# Designing a minibinder against bacilliredoxin BC_4151

Target, bacilliredoxin BC_4151: MINFNFFMNDVVRQAREEIVSAGYTELTTPEAVEEAFKRNGTTLVMVNSVCGCAGGIARPAAAHSVHYDKRPNHLVTVFAGQDKEATARAREYFEGYPPSSPSFALLKDGKIVTMVERHEIEGHEPMQVIAKLQSYFEENCEEL

Starting binder: SLRYYREWAERQEKVFDYIIPRLSGEERKSLEEVKNQFLDLKSKVDGMDEDSLTADDEDQLEFKASMFSLALEAFYKLLQ

Computed backbone of the complex, before any changes:
């Protein structure tokens, strides 16, 4: 590894590509966050990060959890540490929860229902995080 | 918390100091340059005040800390 800036940019690029390939729409501005969060139905917000537990656990769980009959209507993501204004705007909707990344927030009609916070991701297996997400989908989402 | 990052930085500095002398040529020079950037971050963390730390500040710390940790992992694999 000769160029650290290239390394860092490549890590970020891969993290974005992975979550977008899993079907999540990137929200890179606060206006995009506001537009996304006004939508009716359920929205799963993946708070992306470059940390090891994001790559090893959270992004795999994001990709696989949505292969379930009951699932969110909308899949979106903000990138903590990269898209700072969008992330800050999204966190204003996560009332009652401290900032957490990586994380998942489930909204229903623009209101926070629950989160899967970093401490529930780090140190756990991807299948445990998938199961937790799917239990929330079962409770809050419609069959699609 | 700042304590987590200060303790992280102390541990990571030891990892740099373990790997660098075991590398040679361009790889060693590259990691020495990365270590200089890491030391800048360590110095900034030492000067930070917990009371004024924002969520964005923590996101930026986590981003940079993760990048240094990933870089060290990559360089460590060169020793295998």
């Amino acid at each position: 590894m000769i160029n650290f800036n290239f390394f860092m940019n490549d890590v970020v690029r891969q993290a974005r590509e992975e979550i977008v390939s899993a079907g999540y729409t990137e929200l890179t501005t606060p206006e995009a966050v506001e537009e996304a969060f006004k939508r009716n139905g359920t929205t799963l917000v993946m708070v992306n990060s470059v940390c090891g537990c994001a790559g090893g656990i959270a992004r795999p769980a994001a990709a696989h959890s949505v292969h379930y009959d009951k699932r969110p209507n909308h899949l979106v993501t903000v990138f903590a540490g990269q898209d700072k204004e969008a992330t800050a705007r999204a966190r204003e909707y996560f009332e009652g929860y401290p900032p957490s990344s990586p994380s998942f927030a489930l909204l229903k009609d623009g209101k926070i229902v629950t989160m899967v916070e970093r401490h529930e991701i780090e140190g756990h297996e991807p299948m445990q995080v998938i199961a937790k997400l799917q239990s929330y989908f079962e409770e809050n989402c419609e069959e699609l | 918390s700042l304590r987590y990052y200060r303790e992280w930085a102390e541990r990571q500095e030891k990892v740099f100091d373990y790997i660098i002398p075991r590398l040679s040529g361009e790889e060693r020079k590259s990691l020495e340059e990365v270590k200089n950037q890491f030391l800048d971050l360590k110095s900034k963390v030492d000067g930070m005040d917990e009371d004024s730390l924002t969520a964005d500040d923590e996101d930026q710390l986590e981003f940079k800390a993760s990048m240094f940790s990933l870089a060290l992992e990559a360089f460590y694999k060169l020793l295998q």

All structures and binding effects here are computed, and would need experiments to confirm them.

## Helix 3 and the adjoining helix 2

The first step is p.Lys64Tyr, on binder helix 3, where the lysine has no steady target contact. The edit is predicted to yield a tighter binder and is kept. Tyr64 rests against target Met8, so the gain probably comes from an aromatic ring covering nonpolar surface that the lysine left unused.

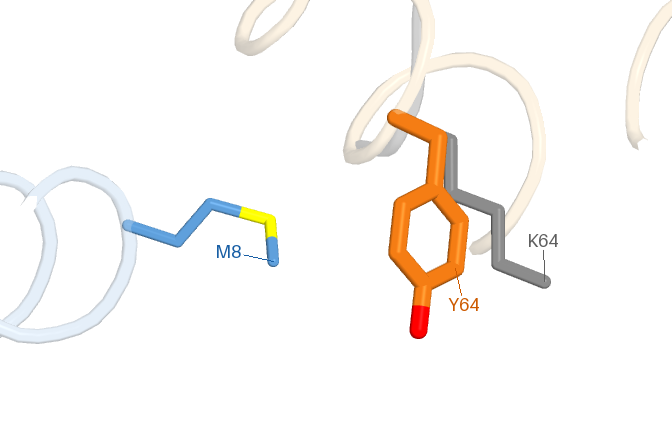
The p.Lys64Tyr edit, with the old side chain in gray, the new one in orange and target Met8 in blue. Dashes in these pictures mark polar contacts in a single prediction; some don't hold up in repeat predictions, and the text doesn't count them.

Next come p.Ser30Phe, p.Glu62Ala and p.Ala71Thr. On helix 2, Ser30 hydrogen-bonds to the target's Met1 backbone. On helix 3, Glu62 touches target Cys51 and forms a salt bridge with Arg118, while Ala71 meets target Phe4 and Phe7. This is predicted to be a far poorer binder than the best design so far. Phe30 reaches target Ile2, Asn3 and Phe4, but the salt bridge disappears and Thr71 only grazes the two rings. Either loss could contribute.

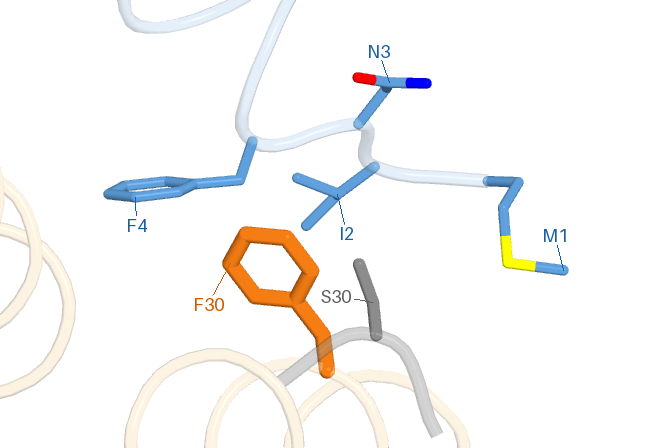
The p.Ser30Phe edit beside target Met1, Ile2, Asn3 and Phe4.

Another step combines p.Glu27Ala, p.Gln60Asn and p.Glu62Asp. Glu27, on helix 2, has no steady target partner, Gln60 hydrogen-bonds to the target's Gly81 backbone, and Glu62 meets target Cys51 and Arg118. Predicted binding is about unchanged, and the edits are set aside. Asn60 bonds to target Lys84 instead, and Asp62 keeps the salt bridge, suggesting that shorter side chains of similar chemistry suffice.

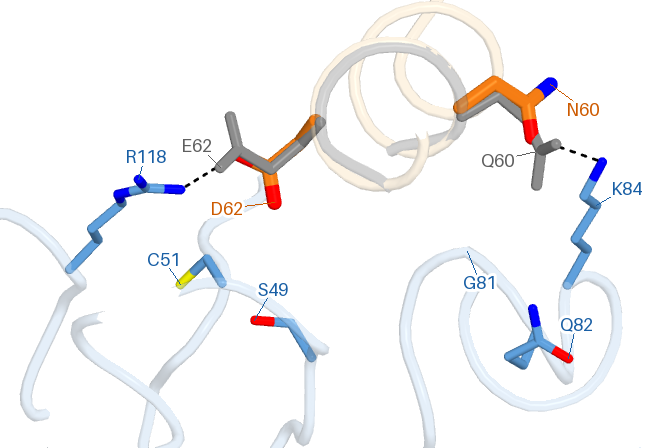
The p.Glu62Asp and p.Gln60Asn edits with target Cys51, Gly81, Lys84 and Arg118.

The edits p.Val34Ala, p.Asp59Tyr and p.Leu70Trp follow. Val34, on helix 2, touches target Phe4. On helix 3, Asp59 touches target Ala80 and pairs with Arg91, and Leu70 covers target Phe7 and Val11. Given these edits, the binder is expected to bind far worse. No reliable bound arrangement emerges, so contacts cannot show which edit is responsible.

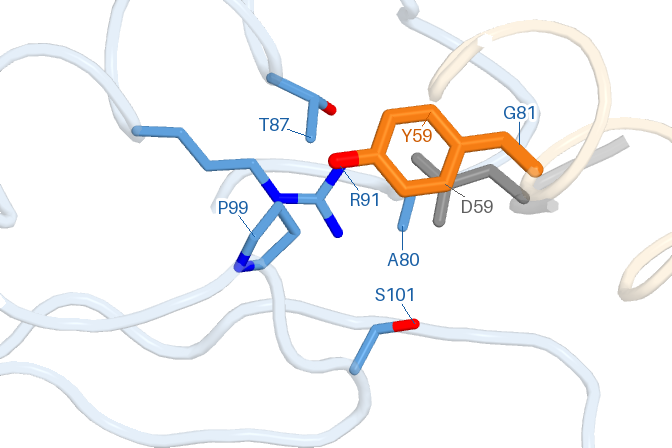
The p.Asp59Tyr edit, laid onto the earlier pose, near target Ala80, Thr87 and Arg91.

Taken alone, p.Val34Ala shortens the side chain lying against target Phe4. Computed affinity falls sharply relative to the best design so far. Ala34 loses that contact, and binder Leu70 loses target Val11. In this background, valine's extra methyl groups appear to support the nonpolar packing.

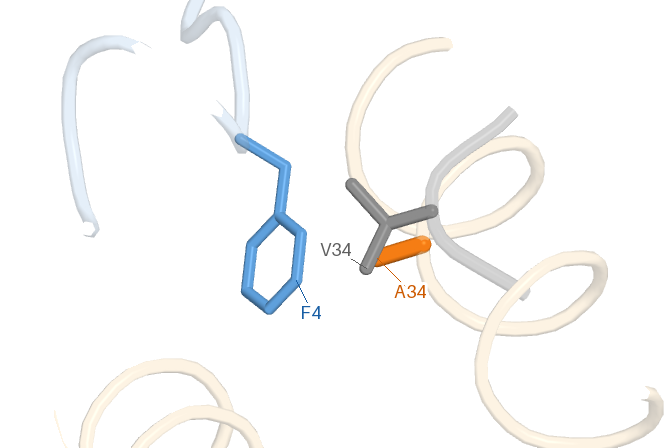
The p.Val34Ala edit beside target Phe4.

## The margins of the contact surface

The edit p.Ala74Lys changes a late helix 3 residue with no steady target contact. The model predicts severely impaired binding. The complex cannot be placed with confidence, though a long, charged side chain may be hard to fit near nonpolar target Met1 and Phe7.

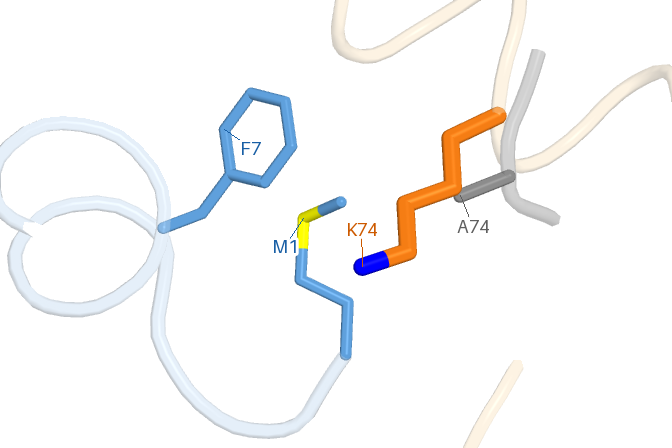
The p.Ala74Lys edit with target Met1 and Phe7.

On its own, p.Glu27Ala removes a helix 2 charge that has no lasting partner on the target. It is predicted to yield a binder roughly equivalent to the best design so far, and is not kept. Ala27 makes no steady contact either, which probably explains the indifference.

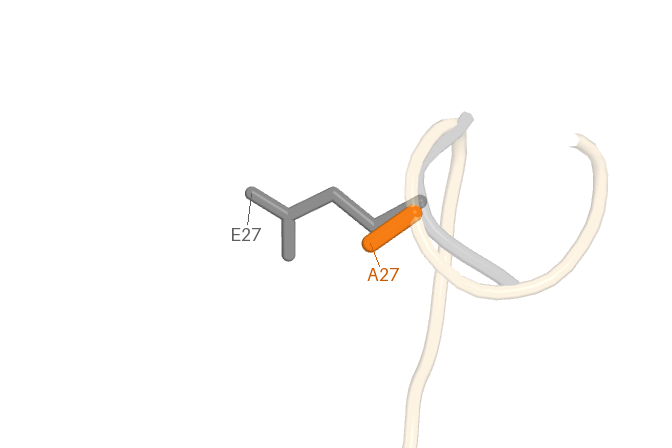
The p.Glu27Ala edit, with no target residue close enough to draw.

## The nonpolar center and flanking salt bridges

This step joins p.Val34Leu, p.Glu62Leu and p.Ser66Met. Val34 contacts target Phe4, Glu62 meets target Cys51 and Arg118, and Ser66 sits against target Val50 and Cys51. The predicted result is a much poorer binder. There is no dependable pose to inspect, but losing the acid and crowding serine's small site are both plausible causes.

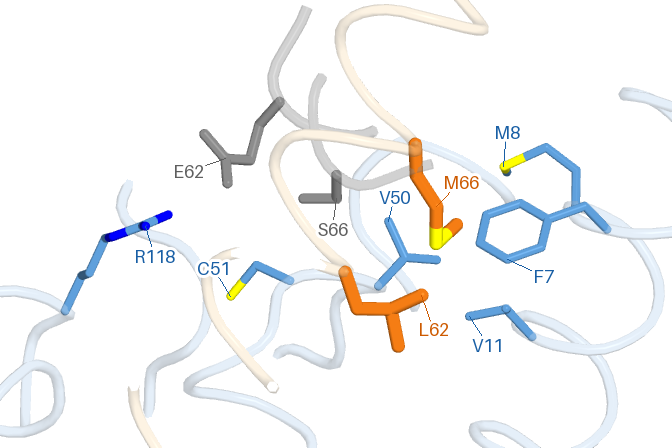
The p.Ser66Met and p.Glu62Leu edits near target Val50, Cys51 and Arg118.

Next are p.Gln37Ile, p.Met67Lys and p.Phe68Leu. Gln37, on helix 2, brushes target Phe4, and Phe68 lies against the same ring. Met67 reaches from helix 3 to target Phe4, Met8, Val11 and Val50. The edits are predicted to leave binding far weaker, with no trustworthy pose. Burying a charge at position 67 is a likely cost, although that edit is not tested alone.

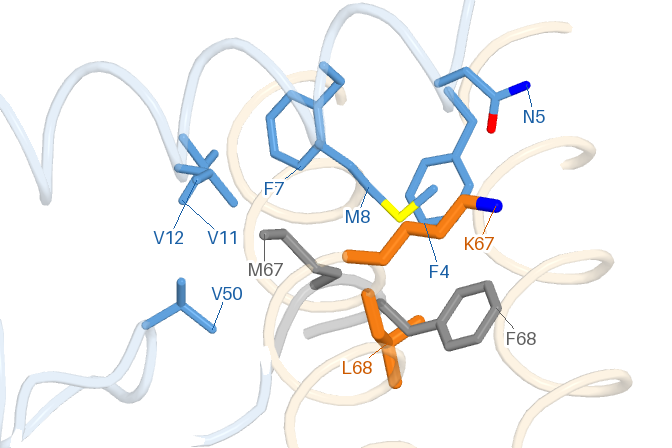
The p.Met67Lys and p.Phe68Leu edits, laid onto the earlier pose, with target Phe4, Met8, Val11 and Val50.

The edit p.Asp59Trp replaces the acid that touches target Ala80 and pairs with Arg91. With it, the binder is expected to bind much worse. Trp59 lies against target Ser100, Ser101 and Arg118, and the binder shifts. Binder Asp56 takes over target Arg91 but leaves Lys84, while binder Glu62 loses its salt bridge. The new contacts apparently do not make up for the disrupted ones.

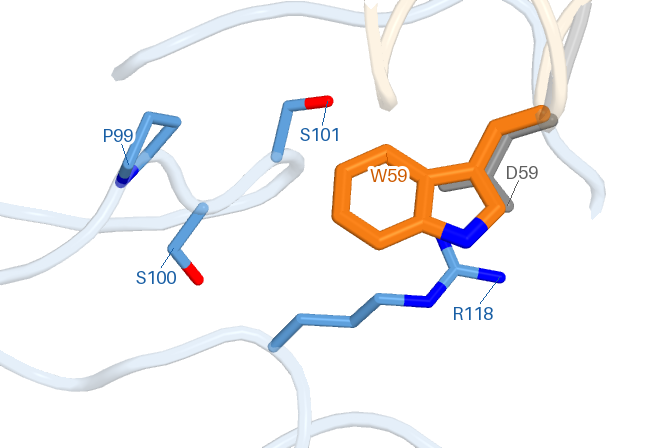
The p.Asp59Trp edit, with the old binder laid onto the new pose, near target Pro99, Ser100, Ser101 and Arg118.

## Around the target's N-terminal helix and the polar rim

The next step makes p.Ser30Thr, p.Gln60Met and p.Tyr64Gly. Ser30 and Gln60 hydrogen-bond to the target backbone at Met1 and Gly81 respectively, and Tyr64 covers target Met8. Modelled affinity drops steeply. Thr30 only skims target Met1 and Ile2, and neither Met60 nor Gly64 holds a contact. These losses probably add up, and glycine may also weaken helix 3.

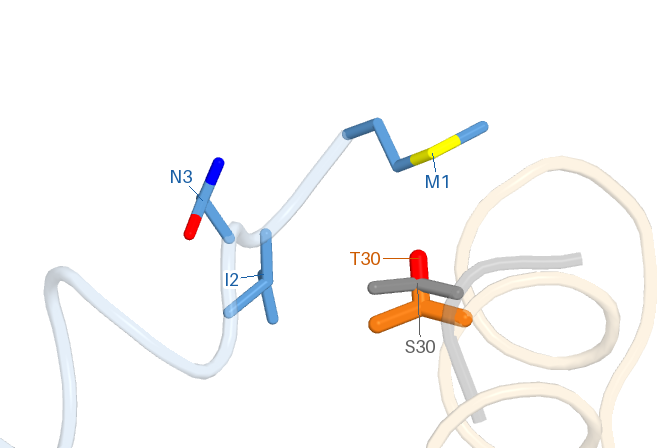
The p.Ser30Thr edit beside target Met1, Ile2 and Asn3.

With p.Val34Pro, the helix 2 contact to target Phe4 is varied again. The prediction is greatly impaired binding. Pro34 still touches that ring, but binder Met67 loses it, and binder Leu70 loses target Val11. Proline lacks a backbone hydrogen-bond donor and may distort the helix enough to disturb nearby packing.

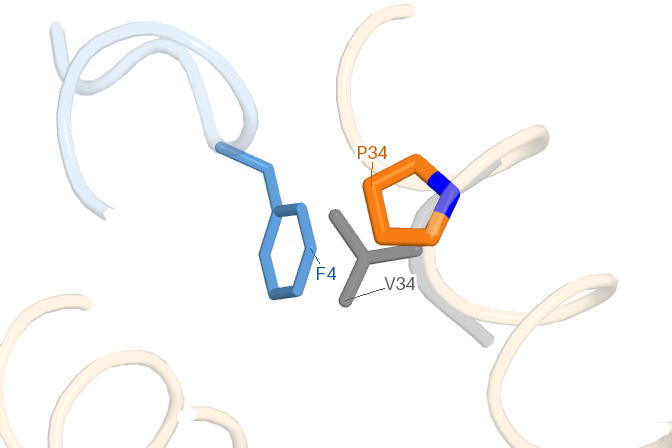
The p.Val34Pro edit and target Phe4, with the old binder laid onto the new pose.

The edits p.Leu41Tyr, p.Glu62Asp and p.Ala71Val come together. Leu41, on helix 2, has no steady target contact, Glu62 meets target Cys51 and Arg118, and Ala71 touches target Phe4 and Phe7. They are predicted to yield a tighter binder, and all three are kept. Tyr41 gains no contact, Asp62 retains the salt bridge, and binder Phe63 picks up target Gln82. Val71 may fill the space by the two target rings better, but its share is not isolated.

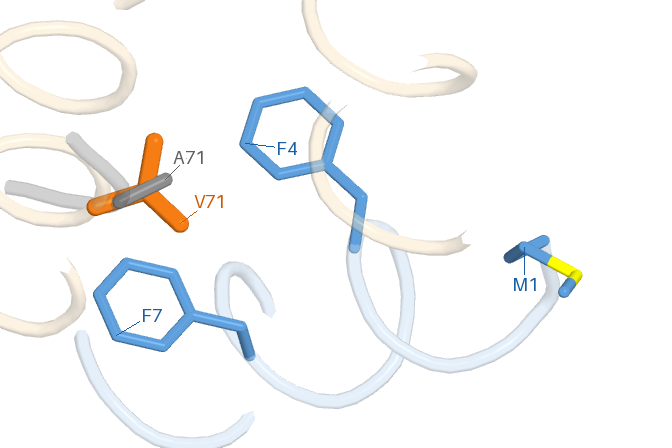
The p.Ala71Val edit with target Met1, Phe4 and Phe7.

Then come p.Glu27Ala, p.Ser52Asp and p.Gln60Asn. Neither Glu27 nor the loop residue Ser52 steadily touches the target, while Gln60 bonds to its Gly81 backbone. Predicted binding is about on par with the best design so far, which stays in place. Asn60 again bonds to target Lys84, apparently an even trade.

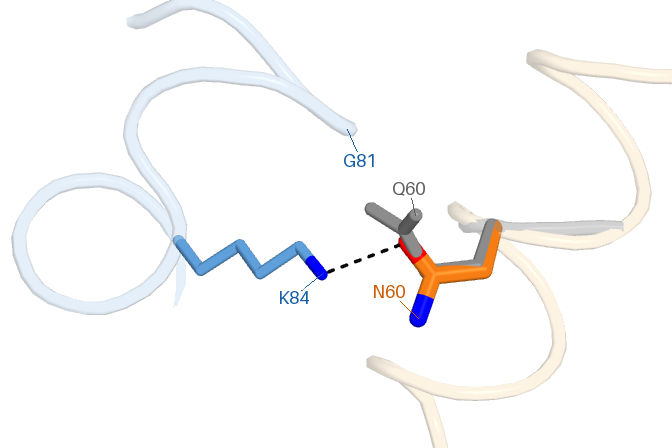
The p.Gln60Asn edit with target Gly81 and Lys84.

Another step applies p.Glu33Asp, p.Asp62Leu and p.Leu70Ala. Glu33, on helix 2, lacks a steady target contact, Asp62 pairs with target Arg118, and Leu70 rests on target Phe7. The edits are predicted to leave a far poorer binder. Asp33 remains unengaged, Leu62 touches target Cys51 and Arg118 without a charge to offer, and Ala70 still meets target Phe7. The lost salt bridge and the smaller side chain at 70 may both matter.

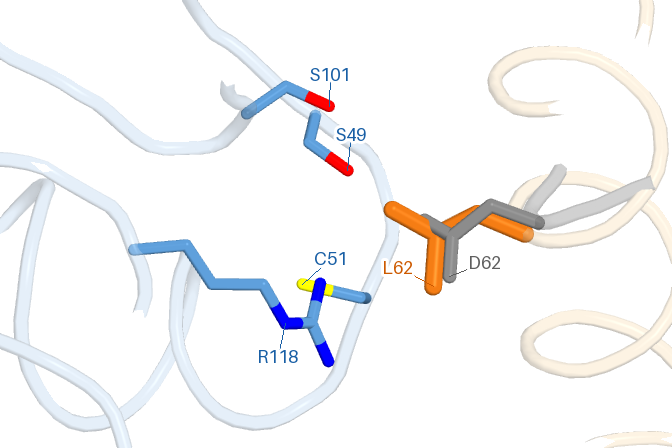
The p.Asp62Leu edit near target Ser49, Cys51, Ser101 and Arg118.

The edits p.Arg3Gln, p.Trp8Arg and p.Val34Ala change two helix 1 residues with no steady target contact, along with the valine against target Phe4. Given these, the binder is predicted to bind better, and all three are kept. Gln3 and Arg8 make no steady contact, while Ala34 this time reaches target Phe4. The contacts do not explain the gain. Since p.Val34Ala alone fared badly, the helix 1 edits or those kept in between may alter how helix 2 sits.

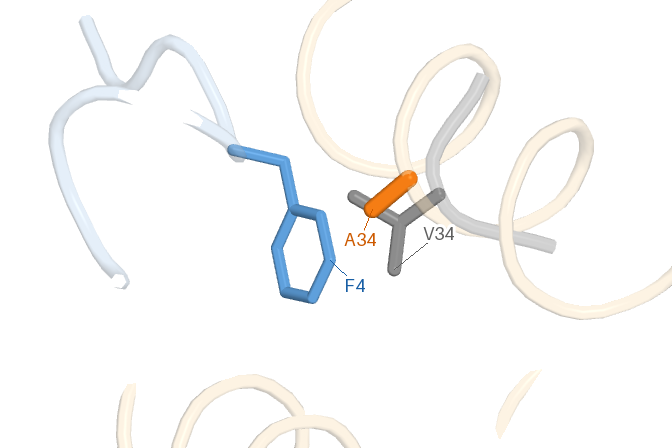
The p.Val34Ala edit next to target Phe4.

A further step combines p.Ser30Lys, p.Ala34Ile and p.Met67Phe. Ser30 grazes target Met1 and Ile2, Ala34 touches target Phe4, and Met67 spans target Phe4, Met8, Val11 and Val50. Expected affinity is greatly decreased. Lys30 and Ile34 hold no contact, and binder Val71 loses target Phe4. Phe67 meets target Phe4, Phe7 and Met8 but misses Val11 and Val50, so a rigid ring may fit less well than flexible methionine.

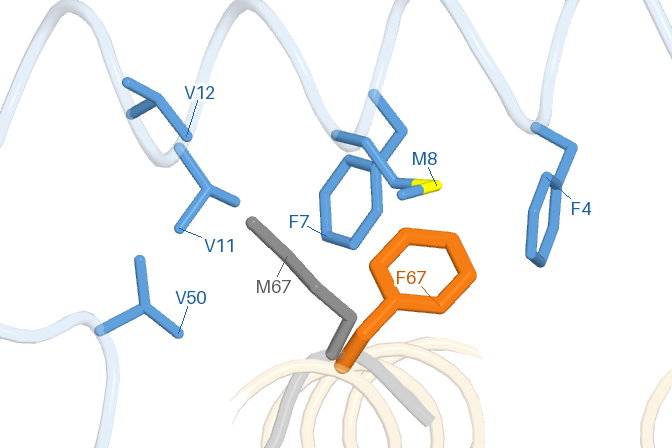
The p.Met67Phe edit among target Phe4, Phe7, Met8, Val11, Val12 and Val50.

## The whole interface

The best design overall carries p.Arg3Gln, p.Trp8Arg, p.Val34Ala, p.Leu41Tyr, p.Glu62Asp, p.Lys64Tyr and p.Ala71Val. It is predicted to bind far better than the starting binder, with a confidently modelled interface.

Final binder: SLQYYRERAERQEKVFDYIIPRLSGEERKSLEEAKNQFLDYKSKVDGMDEDSLTADDEDQLDFYASMFSLVLEAFYKLLQ

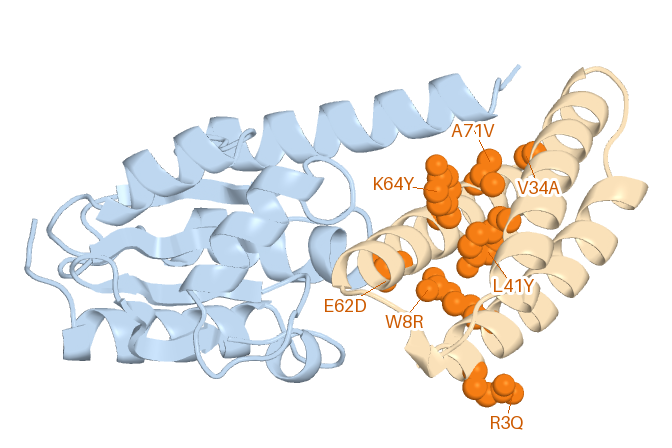
The final complex, with the target in pale blue, the binder in pale orange and side chains that differ from the start as orange spheres.

The predictions favor a largely nonpolar face on binder helix 3, covering target Phe4, Phe7, Met8, Val11, Val12 and Val50. On the binder, this means flexible Met67 surrounded by Phe63, Phe68, Leu70 and a compact Val71, with small Ser66 alongside. Tyr64 against target Met8 is the only gain traced to a single edit. On helix 2, position 34 suits valine or alanine against target Phe4, depending on the rest of the binder.

At the rim, they favor acids at binder positions 59 and 62, facing target Arg91 and Arg118, with either aspartate or glutamate at 62. Position 60 accepts glutamine or asparagine as a hydrogen-bonding partner.

Single edits argue against proline at 34, tryptophan at 59 and lysine at 74. Combined edits argue, less firmly, against a charge or ring at 67, extra bulk at 66 and removal of the acid at 62.